Researcher: How does an antibody grip a helical surface where several aspartates lie beside a leucine, a lysine and a tyrosine? Covering charged groups means taking away their water. The target is a DUF4351 domain-containing protein from Clostridium: MKQKVRKETEKETRKQERENIRLKDIERVKNLLTKKFGVLNNGYNKKIEGLDSDTLNLIIDDILDVENIKDLEKYFL

The starting Fv is: VH: QVQLVESGGGLVKPGGSLRLSCAASGFILGDYSMTWIRQAPGQGLEWVSYIKAGSSNIYYADSVKGRFTISRDNAKNSLFLQMNSLRVEDTAVYYCARIRLFRRLDVWGQGTTVTVSS VL: DIQMTQSPSSLSASVGDRVTITCRASQSISLAYNWYQQKPGKAPKLLIYAASSSQSGVPSRFSGSGSGTDFTLTISSLQPEDFATYYCQQSGPRYRVTFGQGTRLEIK

Co-folded model of the target and the binder:
């Protein structure tokens, strides 16, 4: 009983750590895009907040290759 | 109007060196990420090296790391590949290519042939 | 890191046929799913990028689809000039670029 509760608590902690990383990556993407293209409209901000960590990291890695804010629309499918 | 032209290939002995050049016209090379791709005779495409736009990060395939150096010279609008300690398995046609978003290679040169043989 | 399995490795088909070439990656990567055509003695040419987007100037008979680890190139009505080798490409989160081994398409 106590070991099962400990495993569930450790699992929940790892889940929260992954979500904390994702939330930081969202802010980094928003900051990079704002620096490059100016203030983002609410539609783009909301869609960025829905992205998984792998997609967020791909945008961060490729930010210099983004020529137009509309190029990001393929990421939101 | 957009073009890449490779040069500098040739015959070289194992252990030797060659320097490949890739001249760009119709666009500013330094604004784009760029790559070298090679193709051995009768074989598929193999990625060699990658340089990000702006003079940022550089990446190499494990097979060439420590032996090959990618660089660019914005004044010459040119990309380079310095190849040292060449091996027979480096024998290939070498292409330079321009990278766009989604890591697509939208412009390729016609290639330059490197033959490493005793 | 990422391994690409392209199938079939060779294919023979008639003019007018619908042809499908498949690429399977060892792990999923977002949107770097691109297709190239290479004719003998020539550099590769980009056909499809981001799984389903057509490069400018590519005939509409070429289309792409797929997601996750599986993606496909389809030629809806094969033409004589489509004789070539086709390569898929994927790129990992660490800037590694990986090509499939190629599919040689022969026109019967």
């Amino acid at each position: 009983m106590k070991q099962k509760v400990r495993k569930e608590t450790e699992k929940e902690t790892r889940k929260q750590e992954r979500e904390n990383i994702r939330l930081k990556d969202i802010e980094r993407v928003k900051n990079l895009l704002t620096k490059k293209f100016g203030v983002l409209n609410n539609g783009y901000n909301k869609k960025i907040e829905g992205l998984d960590s792998d997609t967020l990291n791909l945008i961060i890695d490729d930010i210099l290759d983004v020529e137009n804010i509309k190029d990001l629309e393929k990421y939101f499918l | 109007q957009v073009q890449l032209v490779e040069s500098g290939g040739g015959l070289v002995k194992p252990g030797g060196s060659l320097r490949l050049s890739c001249a760009a016209s119709g666009f500013i090379l330094g604004d784009y990420s760029m790559t070298w791709i090679r193709q051995a005779p009768g074989q598929g495409l193999e990625w060699v090296s990658y340089i990000k736009a702006g003079s940022s990060n550089i990446y190499y395939a494990d097979s060439v790391k420590g032996r090959f150096t990618i660089s660019r010279d914005n004044a010459k609008n040119s990309l380079f590949l310095q190849m040292n300690s060449l091996r027979v398995e480096d024998t290939a046609v070498y292409y330079c290519a321009r990278i766009r978003l989604f890591r697509r290679l939208d412009v390729w040169g016609q290639g330059t042939t490197v033959t490493v043989s005793s | 890191d990422i391994q690409m399995t392209q199938s079939p490795s060779s294919l023979s088909a008639s003019v007018g046929d619908r042809v499908t070439i498949t690429c399977r990656a060892s792990q999923s990567i977002s949107l770097a799913y691109n297709w190239y055509q290479q004719k003998p003695g020539k550099a590769p040419k980009l056909l499809i990028y981001a799984a389903s987007s057509s490069q400018s100037g590519v005939p509409s008979r070429f289309s792409g689809s797929g997601s996750g680890t599986d993606f496909t190139l389809t030629i809806s009505s094969l033409q004589p000039e489509d004789f070539a080798t086709y390569y898929c490409q994927q790129s990992g989160p660490r800037y590694r670029v990986t090509f499939g081994q190629g599919t040689r398409l022969e026109i019967k």

Modeller: Structures and outcomes alike come from computation, not experiment. Numbering is sequential along each chain. HC and LC mark heavy and light chain residues; unmarked residues are the target's.

Researcher: HC R100 pairs with E67, HC L101 rests on D65, V66 and D71, and LC S53 hydrogen-bonds to K74. Would HC R100L, HC L101P and LC S53T make binding worse or better?

Modeller: Far worse, by prediction, with no reliable placement. Removing a positive charge beside acidic residues may contribute.

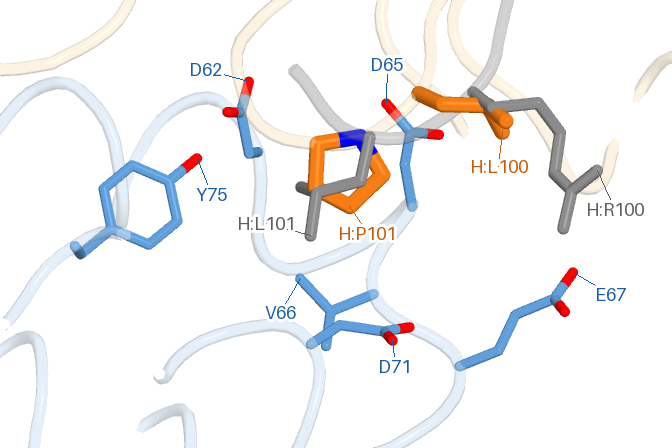
HC L101P and HC R100L near D65 and E67, with old side chains gray, new ones orange and target residues blue. Dashes in these pictures mark polar contacts in a single prediction; only those that persist from model to model count as bonds in the text.

Researcher: HC F102 lies against K74 and Y75, and LC Y95 hydrogen-bonds to D61. Would HC F102N and LC Y95K, with LC S53Q, be preferred over the baseline?

Modeller: No, the baseline is predicted to bind far better. The variant has no clear docking, perhaps because two aromatic contacts disappear.

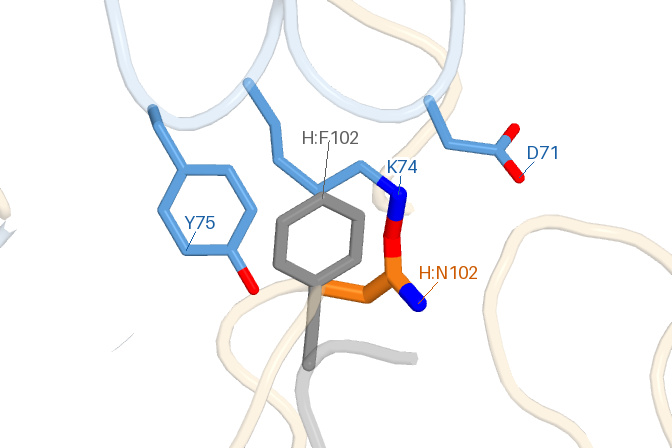
HC F102N near D71, K74 and Y75.

Researcher: LC L31 also touches K74 and Y75. Would LC L31F, HC L101R and HC F102S make a stronger or weaker candidate?

Modeller: Much weaker, the predictions suggest. No dependable arrangement emerges; changing three hydrophobic contacts together may spoil the fit.

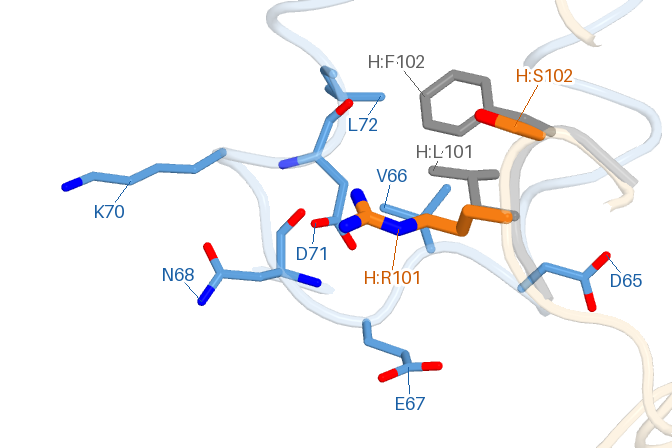
HC L101R and HC F102S laid onto the baseline pose, near D65, V66 and D71.

Researcher: HC R103 forms salt bridges with D61 and D62. Would HC R103H, HC L101V and LC L31M be a step backward?

Modeller: Yes, predicted binding worsens sharply, leaving the pose uncertain. Histidine, shorter and mostly neutral, probably cannot replace those bridges.

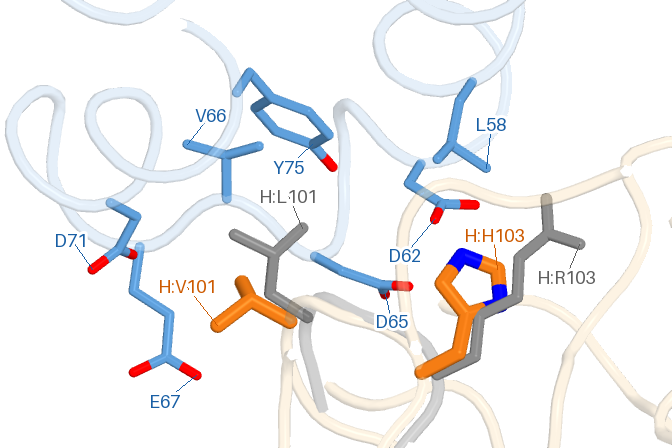
HC L101V and HC R103H laid onto the baseline pose, near L58, D62 and D65.

Researcher: LC S30 grazes T55 and L58. Would LC S30R, with LC L31Q and HC R100K, worsen or improve binding?

Modeller: Neither, as modelled, so the baseline stays. LC R30 reaches L51, T55 and Y75, LC Q31 keeps K74, and HC K100 only brushes D65 and E67. New packing may offset the lost salt bridge.

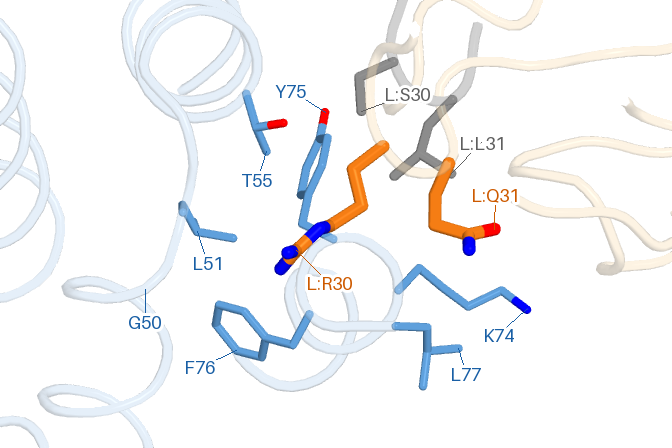
LC S30R and LC L31Q near L51, T55, K74 and Y75.

Researcher: HC S56 has no stable contact, and LC P93 skims D61. Would HC S56T, LC P93G and HC L101V be preferred?

Modeller: No, the baseline is expected to bind better. The pose shifts, putting HC V101 on D62 and D65. HC K52 gains a salt bridge to D61, while HC S33 loses its hydrogen bond to D65 and HC R100 its bridge to E67. This mixed exchange does not clearly explain the decline.

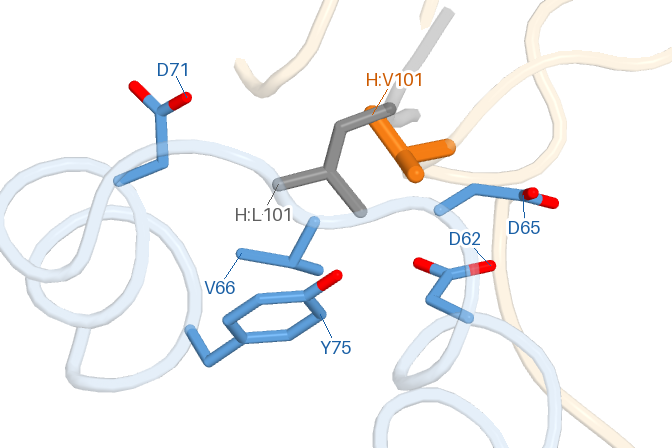
HC L101V near D62, D65 and V66.

Researcher: HC F102W and LC L31K alter two contacts with K74 and Y75. With LC S30D, is that a stronger or weaker candidate?

Modeller: Far weaker in prediction, without a convincing pose. Tryptophan may be too bulky, or the new lysine may repel K74.

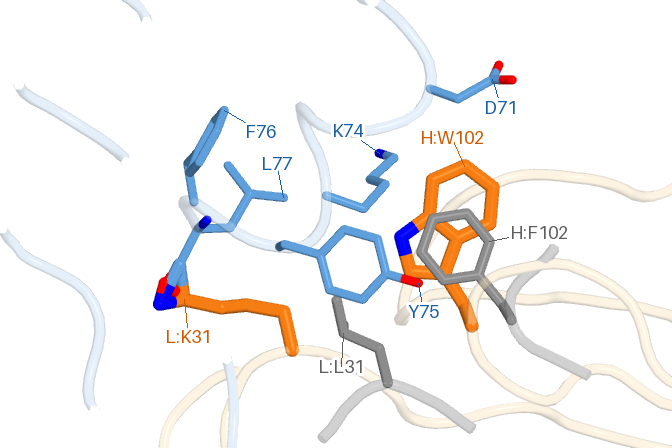
HC F102W and LC L31K near K74 and Y75.

Researcher: HC Y32 only brushes E67. Would HC Y32K, with HC L101P beside D65 and LC P93K beside D61, be a step backward?

Modeller: No, a predicted step forward, and all three enter the baseline. HC P101 sits on D62 and D65, HC K32 grazes D65, and LC K93 has no lasting contact. HC K52 now pairs with D61 and HC R100 with D65, while the HC F102 backbone hydrogen-bonds to D62. HC S33 loses D65, and HC R103 its bridge to D62. Proline may stiffen the loop usefully, but it also appeared in a much weaker variant, so context seems to matter.

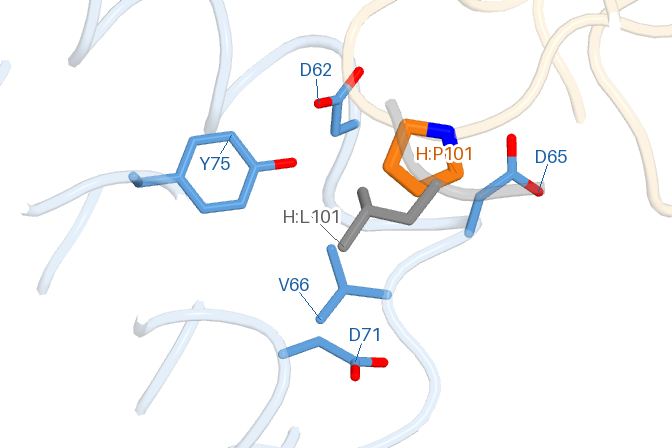
HC L101P near D62, D65 and V66.

Researcher: Now HC R100 pairs with D65, HC R103 contacts D61 and L58, and LC S30 skims D54. Would HC R100P, HC R103K and LC S30E make binding worse or better?

Modeller: Much worse, as computed, with no trustworthy placement. Losing both arginines while adding an acid probably suits this acidic surface poorly.

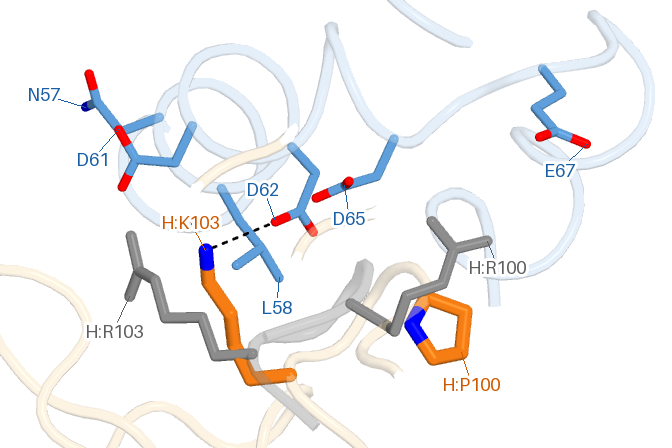
HC R103K and HC R100P near L58, D61 and D65.

Researcher: HC F102 nestles against L58, K74 and Y75, LC Y49 meets K74, and LC R94 has no regular partner. Would HC F102Y, LC Y49D and LC R94H be preferred?

Modeller: No, predictions strongly favor the baseline. HC Y102 adds hydrogen bonds to the backbones of D71, E73 and K74 but leaves L58. LC D49 loses K74, and HC R100 its salt bridge. Those losses may outweigh the added bonds.

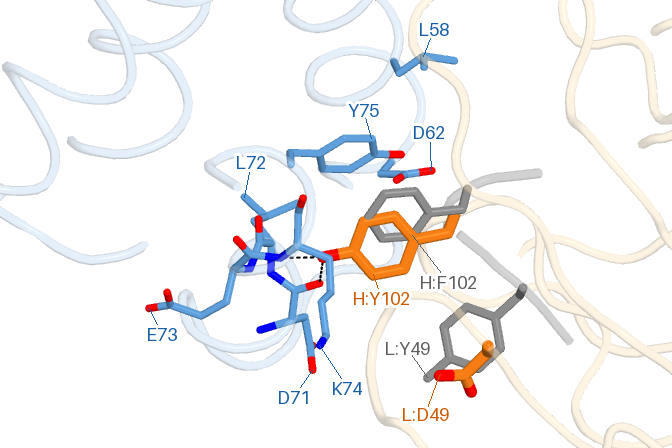
HC F102Y and LC Y49D near D71, E73, K74 and Y75.

Researcher: HC I99 grazes D65, and LC A32 grazes L58. Would HC I99V, HC R100G and LC A32F give a stronger or weaker candidate?

Modeller: Much weaker, by prediction. The antibody docks differently, with LC F32 on I60, I63 and L64 and both substituted HC residues disengaged. Losing the arginine's anchor at D65 may contribute.

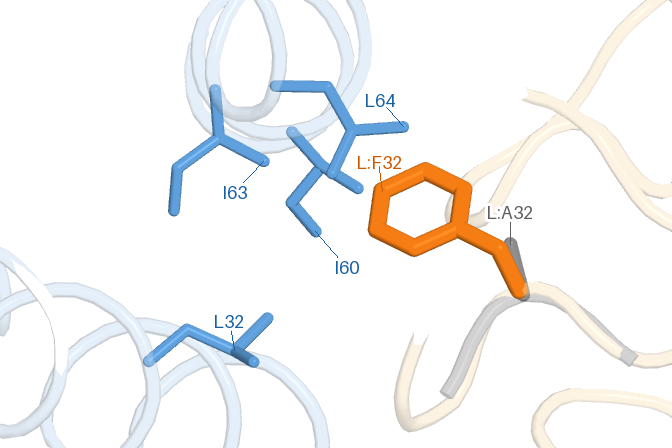
LC A32F near I60, I63 and L64, with the old binder laid onto the new pose.

Researcher: HC G54 makes no consistent contact. Would HC G54V, with HC F102L and LC Y49R beside K74, be a step backward?

Modeller: Yes, modelled binding falls steeply, and the pose is unresolved. Leucine may not replace the ring's packing, and arginine could repel K74.

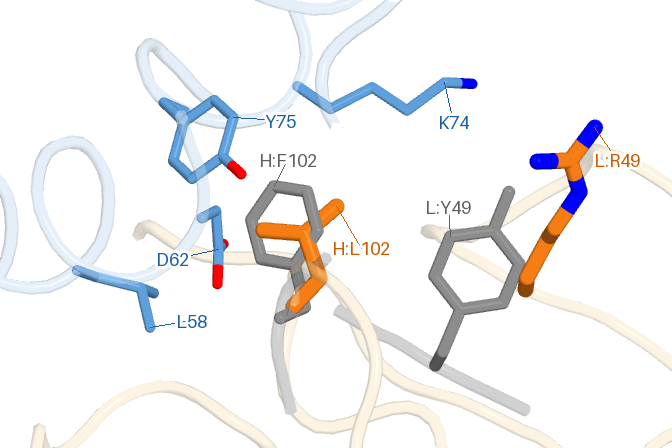
HC F102L and LC Y49R near L58, K74 and Y75.

Researcher: LC S28 lacks a stable partner. Would LC S28T, HC I99T beside D65 and HC R103N beside D61 worsen or improve binding?

Modeller: Worsen it, the predictions say. HC N103 loses the D61 bridge and scarcely reaches L58, though LC S30 gains a hydrogen bond to T55. Asparagine probably lacks the necessary charge and reach.

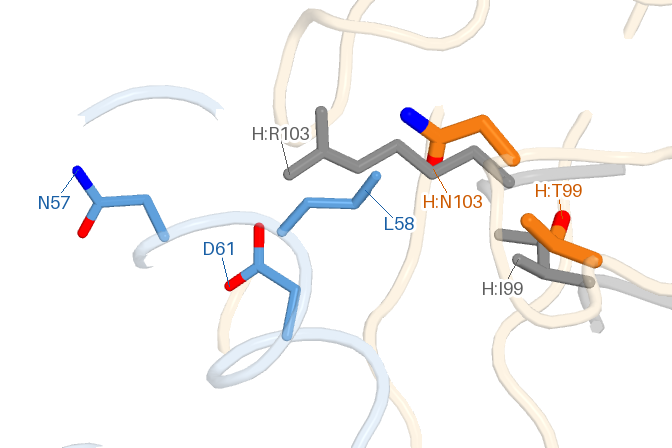
HC R103N and HC I99T near N57, L58 and D61.

Researcher: HC S33 is now disengaged, LC S30 skims D54, and LC L31 only brushes K74 and Y75. Would HC S33H, LC S30N and LC L31H be preferred?

Modeller: Yes, this variant is predicted to bind better and becomes the baseline. HC H33 hydrogen-bonds to the D61 backbone, while neither new LC residue holds a contact. Histidine's longer reach at HC 33 may help, though no variant isolates it.

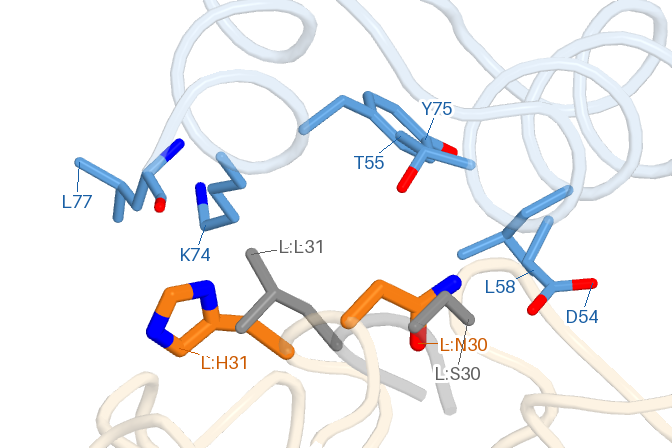
LC L31H and LC S30N near D54, K74 and Y75.

Researcher: LC N30 has no firm contact, and LC Y95 leans on D61. Would LC N30K, LC Y95F and HC F102Y make a stronger or weaker candidate?

Modeller: Weaker, as modelled. LC F95 keeps D61, and LC H31 and LC S53 gain hydrogen bonds, but HC Y102 again leaves L58. Its hydroxyl may displace the ring from a useful hydrophobic contact.

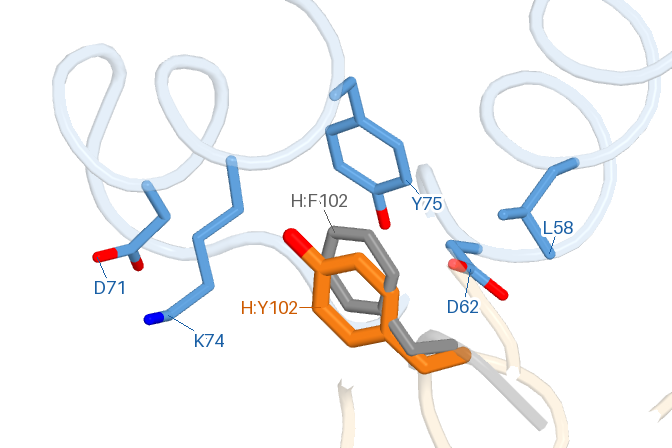
HC F102Y near L58, D62, K74 and Y75.

Researcher: Which design comes out best overall?

Modeller: The one carrying HC Y32K, HC S33H, HC L101P, LC S30N, LC L31H and LC P93K. It is predicted to bind far better than the start, with moderate confidence in its interface: VH: QVQLVESGGGLVKPGGSLRLSCAASGFILGDKHMTWIRQAPGQGLEWVSYIKAGSSNIYYADSVKGRFTISRDNAKNSLFLQMNSLRVEDTAVYYCARIRPFRRLDVWGQGTTVTVSS VL: DIQMTQSPSSLSASVGDRVTITCRASQSINHAYNWYQQKPGKAPKLLIYAASSSQSGVPSRFSGSGSGTDFTLTISSLQPEDFATYYCQQSGKRYRVTFGQGTRLEIK

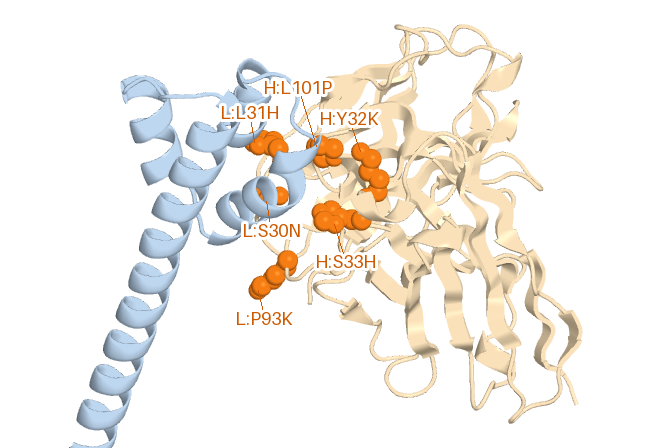
The final complex, with target pale blue, binder pale orange and side chains changed from the start as orange spheres.

Researcher: What does this target want from a binder?

Modeller: The predictions favor long, positive side chains facing its aspartates: HC K32 and HC R100 at D65, and HC K52 and HC R103 at D61. HC H33 bonds to the D61 backbone, LC Y95 packs against D61, and HC P101 fits against D62 and D65. They also favor phenylalanine at HC 102, its ring touching L58, K74 and Y75 and its backbone bonding to D62.

They disfavor replacing HC F102 or HC R103, removing the charge at HC 100, or adding acids at LC 30 or LC 49. Because substitutions come in groups, each of these preferences remains an inference.